A binder for this site on a bacterial ArsR family transcriptional regulator faced a mixed chemical problem. The target's helices present aromatic and aliphatic side chains with acids and bases close beside them, and polar loops border the patch. Covering the nonpolar surface therefore means also approaching groups that are costly to take out of water.

Target sequence: MSKEEKIMTLHPQGKAGVNILKRRYDFIKDFFLKIVQEHGTITFEKLGDMAVDQLTESFDGKVLWYIVTVKLDLEVRGIIERIPKTSPHQLRMKN

Starting nanobody (VHH): EVQLVESGGGLVQAGGSLRLSCVASGISVSKYEMAWYRQPPGNERDWVATIIEDTTEYADSVKGRFTVSRDNAKNTLYLQMNSLEPEDTATYYCWDDLDEIWGQGTLVTVSS

Computed backbone of the complex, before any changes:
Amino acid sequence: MSKEEKIMTLHPQGKAGVNILKRRYDFIKDFFLKIVQEHGTITFEKLGDMAVDQLTESFDGKVLWYIVTVKLDLEVRGIIERIPKTSPHQLRMKN
Amino acid sequence: EVQLVESGGGLVQAGGSLRLSCVASGISVSKYEMAWYRQPPGNERDWVATIIEDTTEYADSVKGRFTVSRDNAKNTLYLQMNSLEPEDTATYYCWDDLDEIWGQGTLVTVSS
């Protein structure tokens, strides 16, 4: 008997997060952080477009939904940060 | 500059319906988390509904009565509210994850 591990994501606005499969969370997080690290700064819109382009054929979930969900979680956890007062919204690694 | 402007609030009898609009400028509403919150008089802001792409979620208190949607051509987020109850009385706000901004709100008053 096997059970897949889940993780509860965090959300910033007083809303509960979502309980998702950890393997999907880790896959999206790894992709997300690789792209942010490679670019230094990147708009969230461009990162989302890259994820859809690169992951739609191989990822077993709705790519953009997971990208949005994990992005919010990573911001609340202090792993990434948005650059203040940018439009389009830009992201970078937080220490 | 990104801006969110809510409209469509007003006075309505219990059991009635309203549709709220949130018009965005300076960004596209199509890909990111957008949400409706409400603040009843004298109370804290409560989450109402969320949309990410085509996936929607609702607070238990509004499930089956409220529907959130987007119209990308009009760059507008909607909240269809049916079977309104007096406890739905609040100022309704839209929220945009992309810029973490709020609109100025639209007041909905539901009378018995």
């Amino acid at each position: 008997m096997s059970k897949e591990e889940k993780i509860m994501t965090l959300h910033p606005q007083g809303k509960a997060g979502v309980n998702i499969l950890k393997r999907r969370y880790d896959f999206i997080k790894d992709f997300f952080l690789k792209i942010v690290q490679e670019h230094g700064t990147i708009t969230f819109e461009k990162l989302g477009d890259m994820a859809v382009d690169q992951l739609t054929e191989s990822f077993d979930g709705k790519v953009l939904w997971y990208i949005v969900t994990v992005k919010l979680d990573l911001e609340v956890r202090g792993i990434i940060e948005r650059i203040p007062k940018t439009s389009p919204h830009q992201l970078r690694m937080k220490n | 500059e990104v801006q969110l402007v809510e409209s469509g609030g007003g006075l309505v009898q219990a059991g009635g319906s309203l549709r709220l609009s949130c018009v965005a400028s300076g960004i596209s509403v199509s890909k990111y988390e957008m949400a409706w919150y409400r603040q009843p008089p004298g109370n804290e802001r409560d989450w109402v509904a969320t949309i990410i792409e085509d996936t929607t979620e609702y607070a238990d208190s509004v499930k089956g009565r409220f529907t959130v949607s987007r119209d990308n051509a009009k760059n507008t987020l909607y909240l269809q509210m049916n079977s309104l109850e007096p406890e739905d009385t609040a100022t309704y706000y839209c929220w945009d994850d992309l810029d973490e901004i709020w609109g100025q709100g639209t007041l909905v008053t539901v009378s018995s």

Residues are numbered sequentially along each chain, not by an antibody scheme. Every structure and binding effect described here was computed, not measured. Each round made one mutation in the parent, the best design up to that point.

## Round 1: I52E

I52E was predicted to be strongly unfavorable for binding. In the parent, CDR2 residue I52 rested against target W65 and V68. The variant could not be placed reliably, so its contacts were unknown, but a carboxylate probably suited this nonpolar patch poorly. The starting design remained the parent.

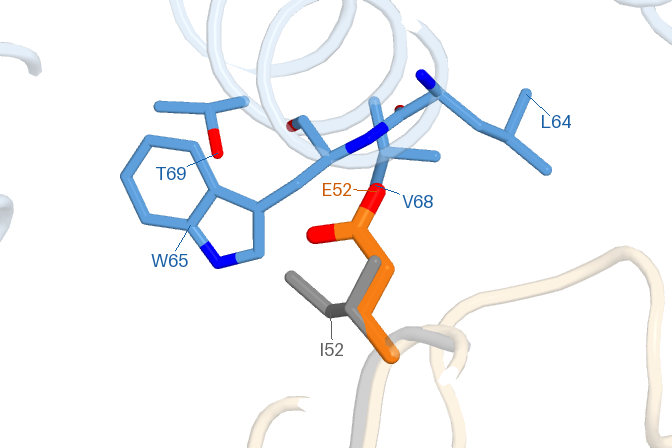
I52E overlaid on the parent's pose near target W65 and V68, with the old side chain gray, the new one orange and target residues blue. These views use one predicted model apiece and draw its polar contacts as dashes; only those that persist from model to model count as bonds in the text.

## Round 2: E33R

The E33R variant, built from the same parent, was modelled as the weaker binder and dropped. Binder E33, in CDR1, had lain against target H11 and hydrogen-bonded to it. No dependable binding mode emerged with arginine, which is longer, oppositely charged and perhaps unable to replace that bond.

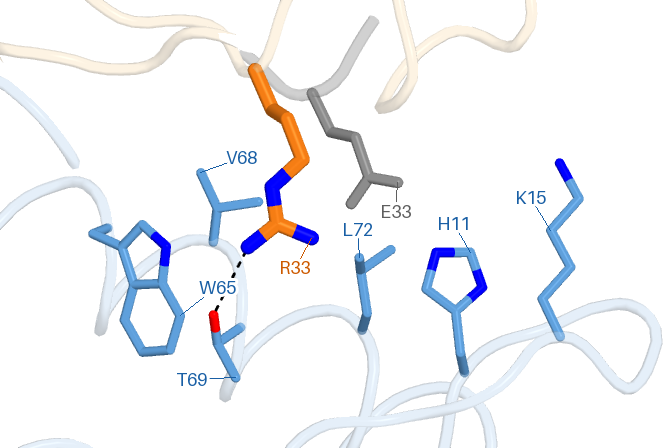
E33R with target H11, K15, W65 and L72.

## Round 3: I52W

Predicted binding was impaired in the I52W variant, and isoleucine stayed. With the variant's placement uncertain, the fate of the contacts with target W65 and V68 was unclear. Tryptophan's hydrophobicity may explain why it cost less than glutamate, and its bulk why it still lost.

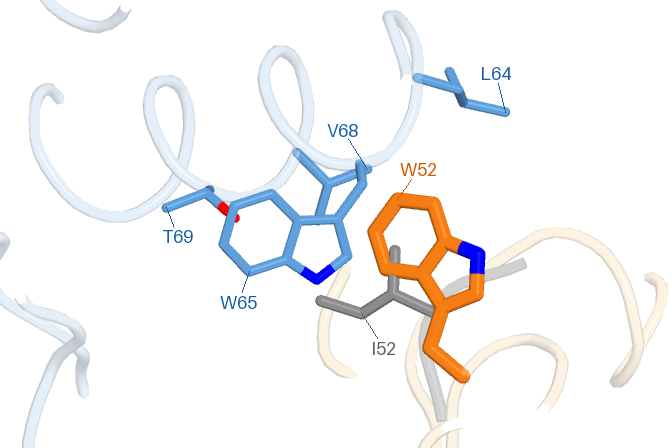
I52W beside target L64, W65, V68 and T69.

## Round 4: D99E

Per the model, D99E probably boosted affinity for the target. In CDR3, D99 had formed a salt bridge and a backbone hydrogen bond with target R82, whereas the longer E99 only grazed R82 and the target loop from T86 to H89. Binder Y32 gained contact with target L64, while binder E33, D97 and L98 lost packing against target H11, L72 and H89, respectively. These changes did not readily explain the gain. D99E was carried forward.

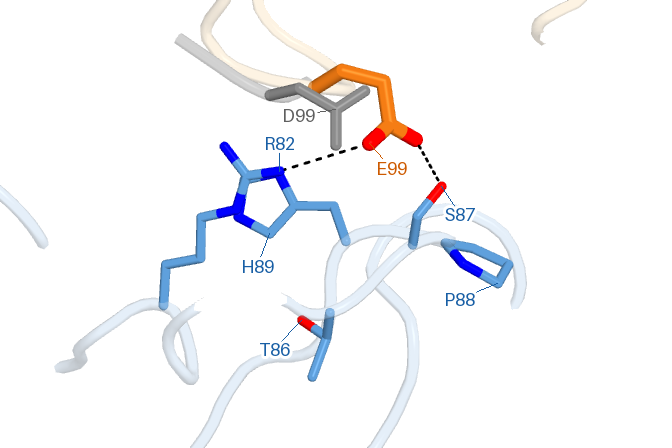
D99E near target R82 and residues T86 to H89.

## Round 5: E53M

In the prediction, E53M appeared to impair binding severely, and it was not kept. CDR2 residue E53 had leaned on target L64. Methionine might seem a natural partner for leucine, but the variant gave no trustworthy complex and the loss went unexplained.

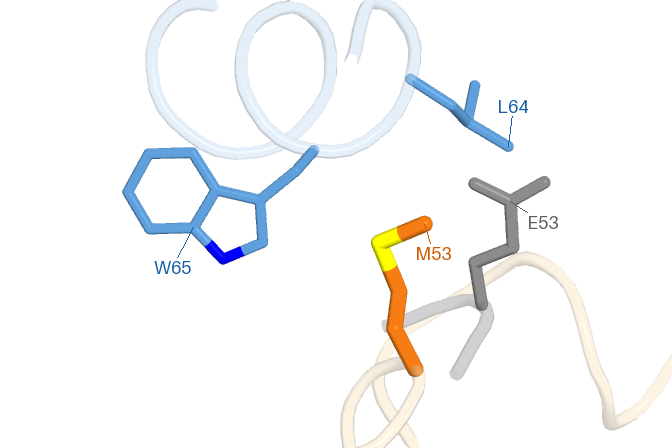
E53M next to target L64 and W65.

## Round 6: K31R

For K31R against the target, the computed verdict was no appreciable effect. Arginine at this CDR1 position preserved both the salt bridge to target D49 and the contact with target L64, suggesting that either base served. Binder D97 regained target L72, and binder E100 stopped packing against target R82. Lysine was retained.

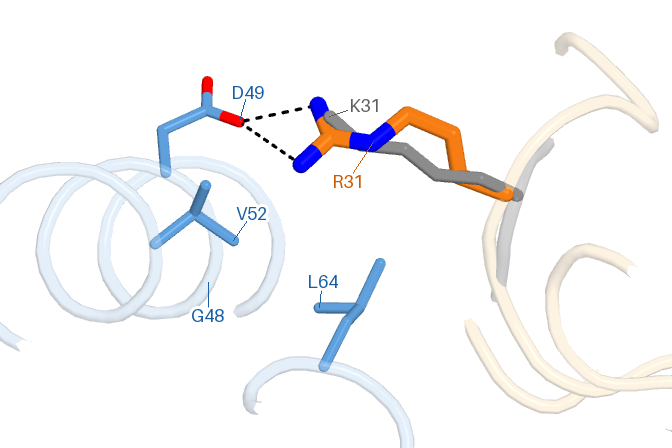
K31R with target G48, D49, V52 and L64.

## Round 7: Y32F

Y32F was predicted to be roughly neutral for binding and was not adopted. The CDR1 ring still met target F44, E45 and L64, but its hydrogen bond to the E45 backbone was gone. The ring therefore seemed to matter more than the hydroxyl.

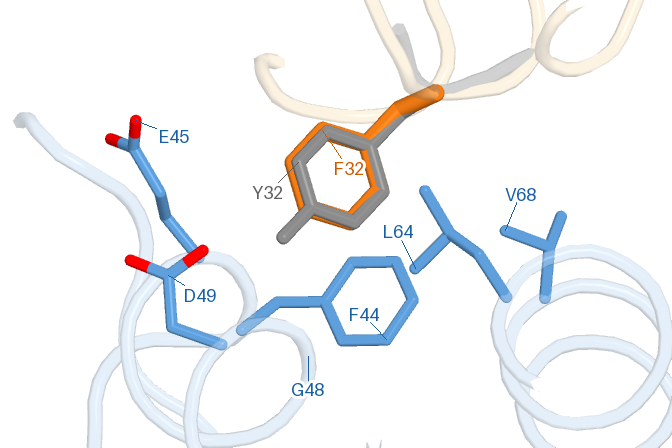
Y32F among target F44, E45 and L64.

## Round 8: D54F

Built from the D99E parent, the D54F variant was modelled as by far the weaker binder and discarded. CDR2 residue D54 had no consistent target contact, and the variant had no reliable placement, so contacts offered no explanation. Aspartate may have supported the loop's shape.

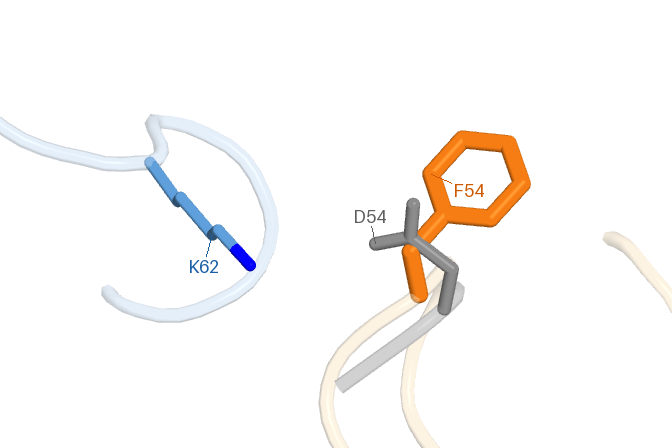
D54F overlaid on the parent's pose near target K62.

## Round 9: E33R

Predicted binding was badly impaired when E33R was made alongside D99E. Binder E33 had still been hydrogen-bonded to target H11, and arginine again left the complex poorly defined. Losses in two backgrounds suggested that a long cation did not fit here. Glutamate stayed.

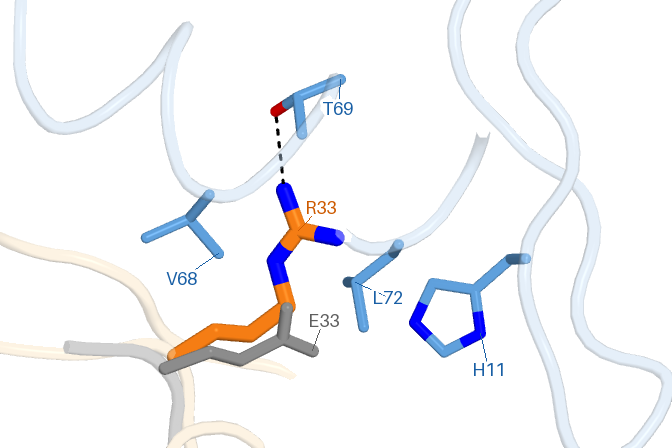
E33R with target H11, V68, T69 and L72.

## Round 10: L98F

According to the model, L98F probably lowered affinity. CDR3 residue L98 had sat against target F44 and E45, with a backbone hydrogen bond to target H89. Phenylalanine kept the E45 and H89 interactions, reached target P88 and added a backbone bond to target R82, but left F44. Binder D97 also picked up target L72. Losing the nonpolar F44 contact may have outweighed these additions, and leucine was retained.

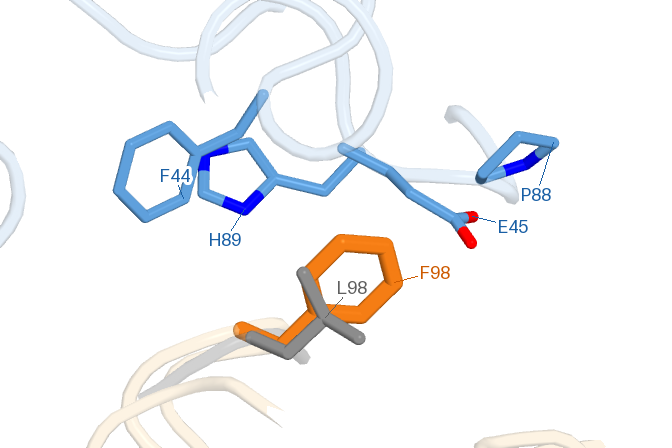
L98F with target F44, E45, P88 and H89.

## Round 11: Y32R

Y32R appeared to weaken computed binding greatly and was rejected. Binder Y32 had covered target F44, E45 and L64, and no convincing arrangement was found for the variant. Since phenylalanine had been tolerated, the likely cause was replacing an aromatic ring with a flexible cation, despite the nearby target acids.

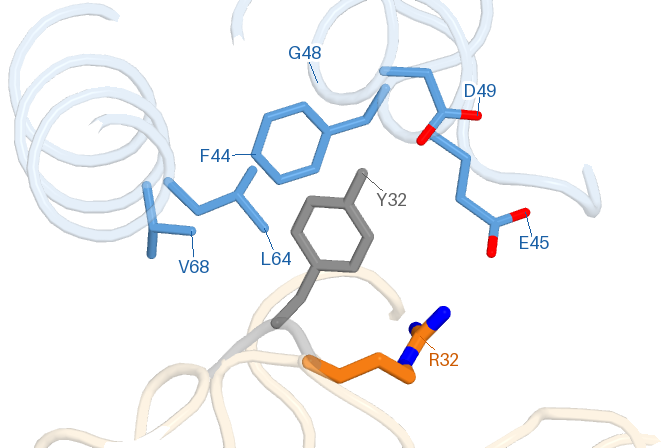
Y32R overlaid on the parent's pose near target F44, E45, D49 and L64.

## Round 12: D97S

For D97S against the target, the prediction was favorable. In CDR3, D97 had formed a salt bridge with target K71 but sat close to the negative target E75. Serine only brushed target F44, V68, K71 and H89. Binder W95 gained contact with target H11 and L72, and binder E99 with target P88, while binder E100 lost its packing and salt bridge with target R82. A small neutral residue plausibly relieved repulsion and let the loop resettle. D97S joined D99E in the parent.

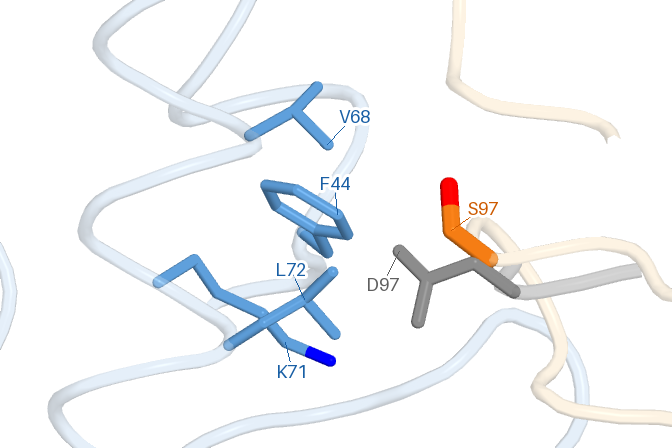
D97S with target F44, V68, K71 and L72.

## Round 13: I52L

I52L was predicted to be favorable for binding. Leucine engaged target W65 and V68 as isoleucine had. Binder E53 gained contact with W65, binder Y32 lost target L64, and binder T55 lost its W65 packing and its hydrogen bond to target K62. Taken with the glutamate and tryptophan results, this suggested a preference for a medium aliphatic side chain, with leucine's branching fitting better. I52L entered the parent.

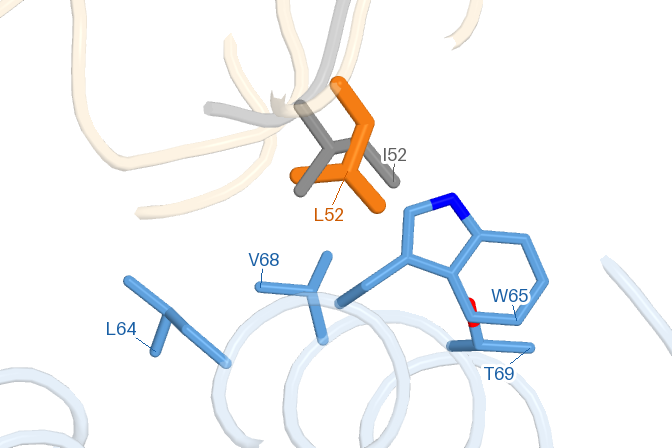
I52L beside target L64, W65, V68 and T69.

## Round 14: E53M

The E53M variant, now built from the I52L/D97S/D99E parent, was modelled as the stronger binder and carried forward. Binder E53 had touched target W65, and methionine kept that contact while adding target K62. Its flexible nonpolar chain probably suited the indole and the lysine's hydrocarbon stem. In round 5, when this position faced target L64, the same mutation had lost heavily. I52L, D97S or both had apparently changed its setting.

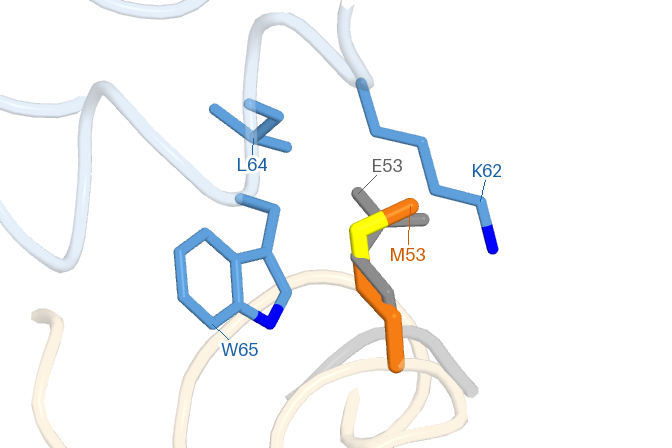
E53M with target K62, L64 and W65.

## Round 15: E100Q

Predicted binding was greatly impaired in the E100Q variant, which was set aside. CDR3 residue E100 had formed a salt bridge with target K71 and touched target H89, although it lay near target E75. Glutamine hydrogen-bonded to E75 but gave up the other two interactions. Binder W95, L98 and E99 lost target L72, E45 and P88, respectively, though L98 gained H89. With binder D97 already replaced, the remaining ion pair to K71 was probably worth more than relief from repulsion.

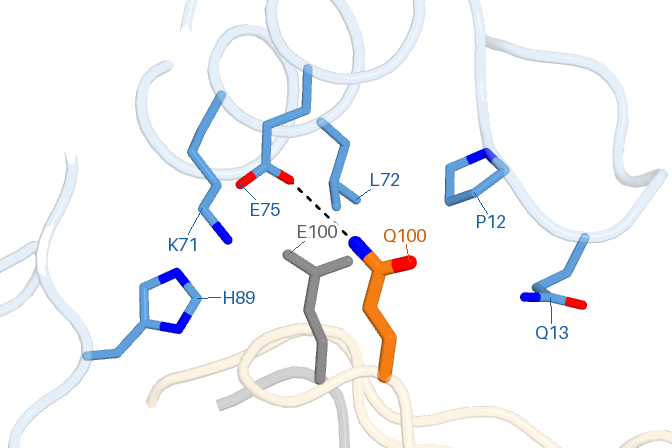
E100Q with target K71, L72, E75 and H89.

## Round 16: W95L

Per the model, W95L probably left affinity about the same. CDR3 residue W95 had spanned target H11, P12, Q13 and L72, whereas leucine reached only Q13. New contacts may have compensated: binder K31 formed a salt bridge with target E45, binder S97 made a backbone hydrogen bond to Q13, and binder L98 met L72. However, binder K31, Y32 and T55 also lost contacts with target L64, V68 and W65, respectively. Tryptophan stayed.

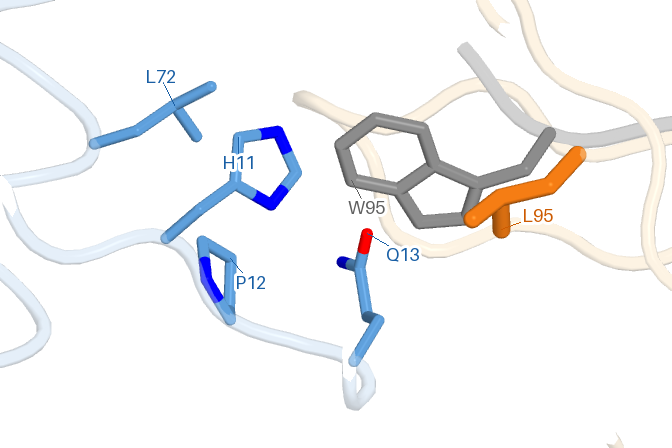
W95L with target H11, P12, Q13 and L72.

## Final design

The best design was I52L/E53M/D97S/E99-bearing, that is, I52L/E53M/D97S/D99E relative to the start. It was predicted to bind far better than the starting nanobody, and its interface was modelled with confidence.

Final sequence: EVQLVESGGGLVQAGGSLRLSCVASGISVSKYEMAWYRQPPGNERDWVATILMDTTEYADSVKGRFTVSRDNAKNTLYLQMNSLEPEDTATYYCWDSLEEIWGQGTLVTVSS

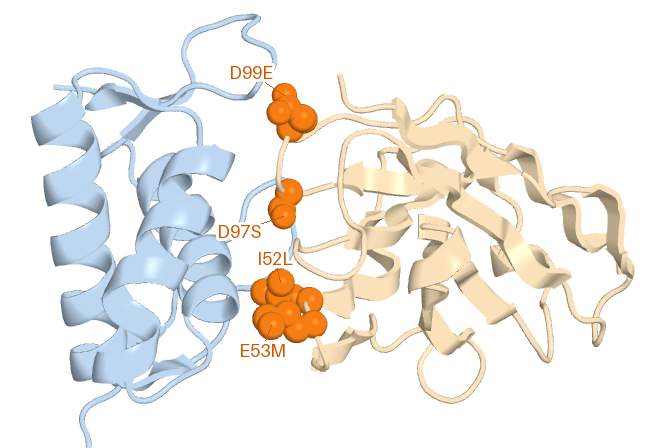
The final complex, with the target pale blue, the binder pale orange and side chains that differ from the start as orange spheres.

## What this target wants

In CDR2, the predictions favored a medium aliphatic residue at binder position 52, with leucine the best tried, against target W65 and V68. Methionine at 53 extended that nonpolar contact, but helped only in the parent carrying L52 and S97. In CDR1, they favored lysine or arginine at 31, an aromatic ring at 32, and glutamate over arginine at 33, facing target H11.

In CDR3, the placement of charge mattered. The predictions favored a small neutral residue at binder position 97, leucine at 98 against target F44, glutamate at 99, which paired with target R82 in the final model, and an acid at 100 for target K71. Position 95 accepted tryptophan or leucine. Binder Y37 and W102 contacted target Q13, and binder W47, T50 and E57 contacted target K15, but none of these was tested.

The predictions argued against glutamate or tryptophan at binder position 52, arginine at 32 or 33, phenylalanine at 54 or 98, and neutralizing E100 with glutamine.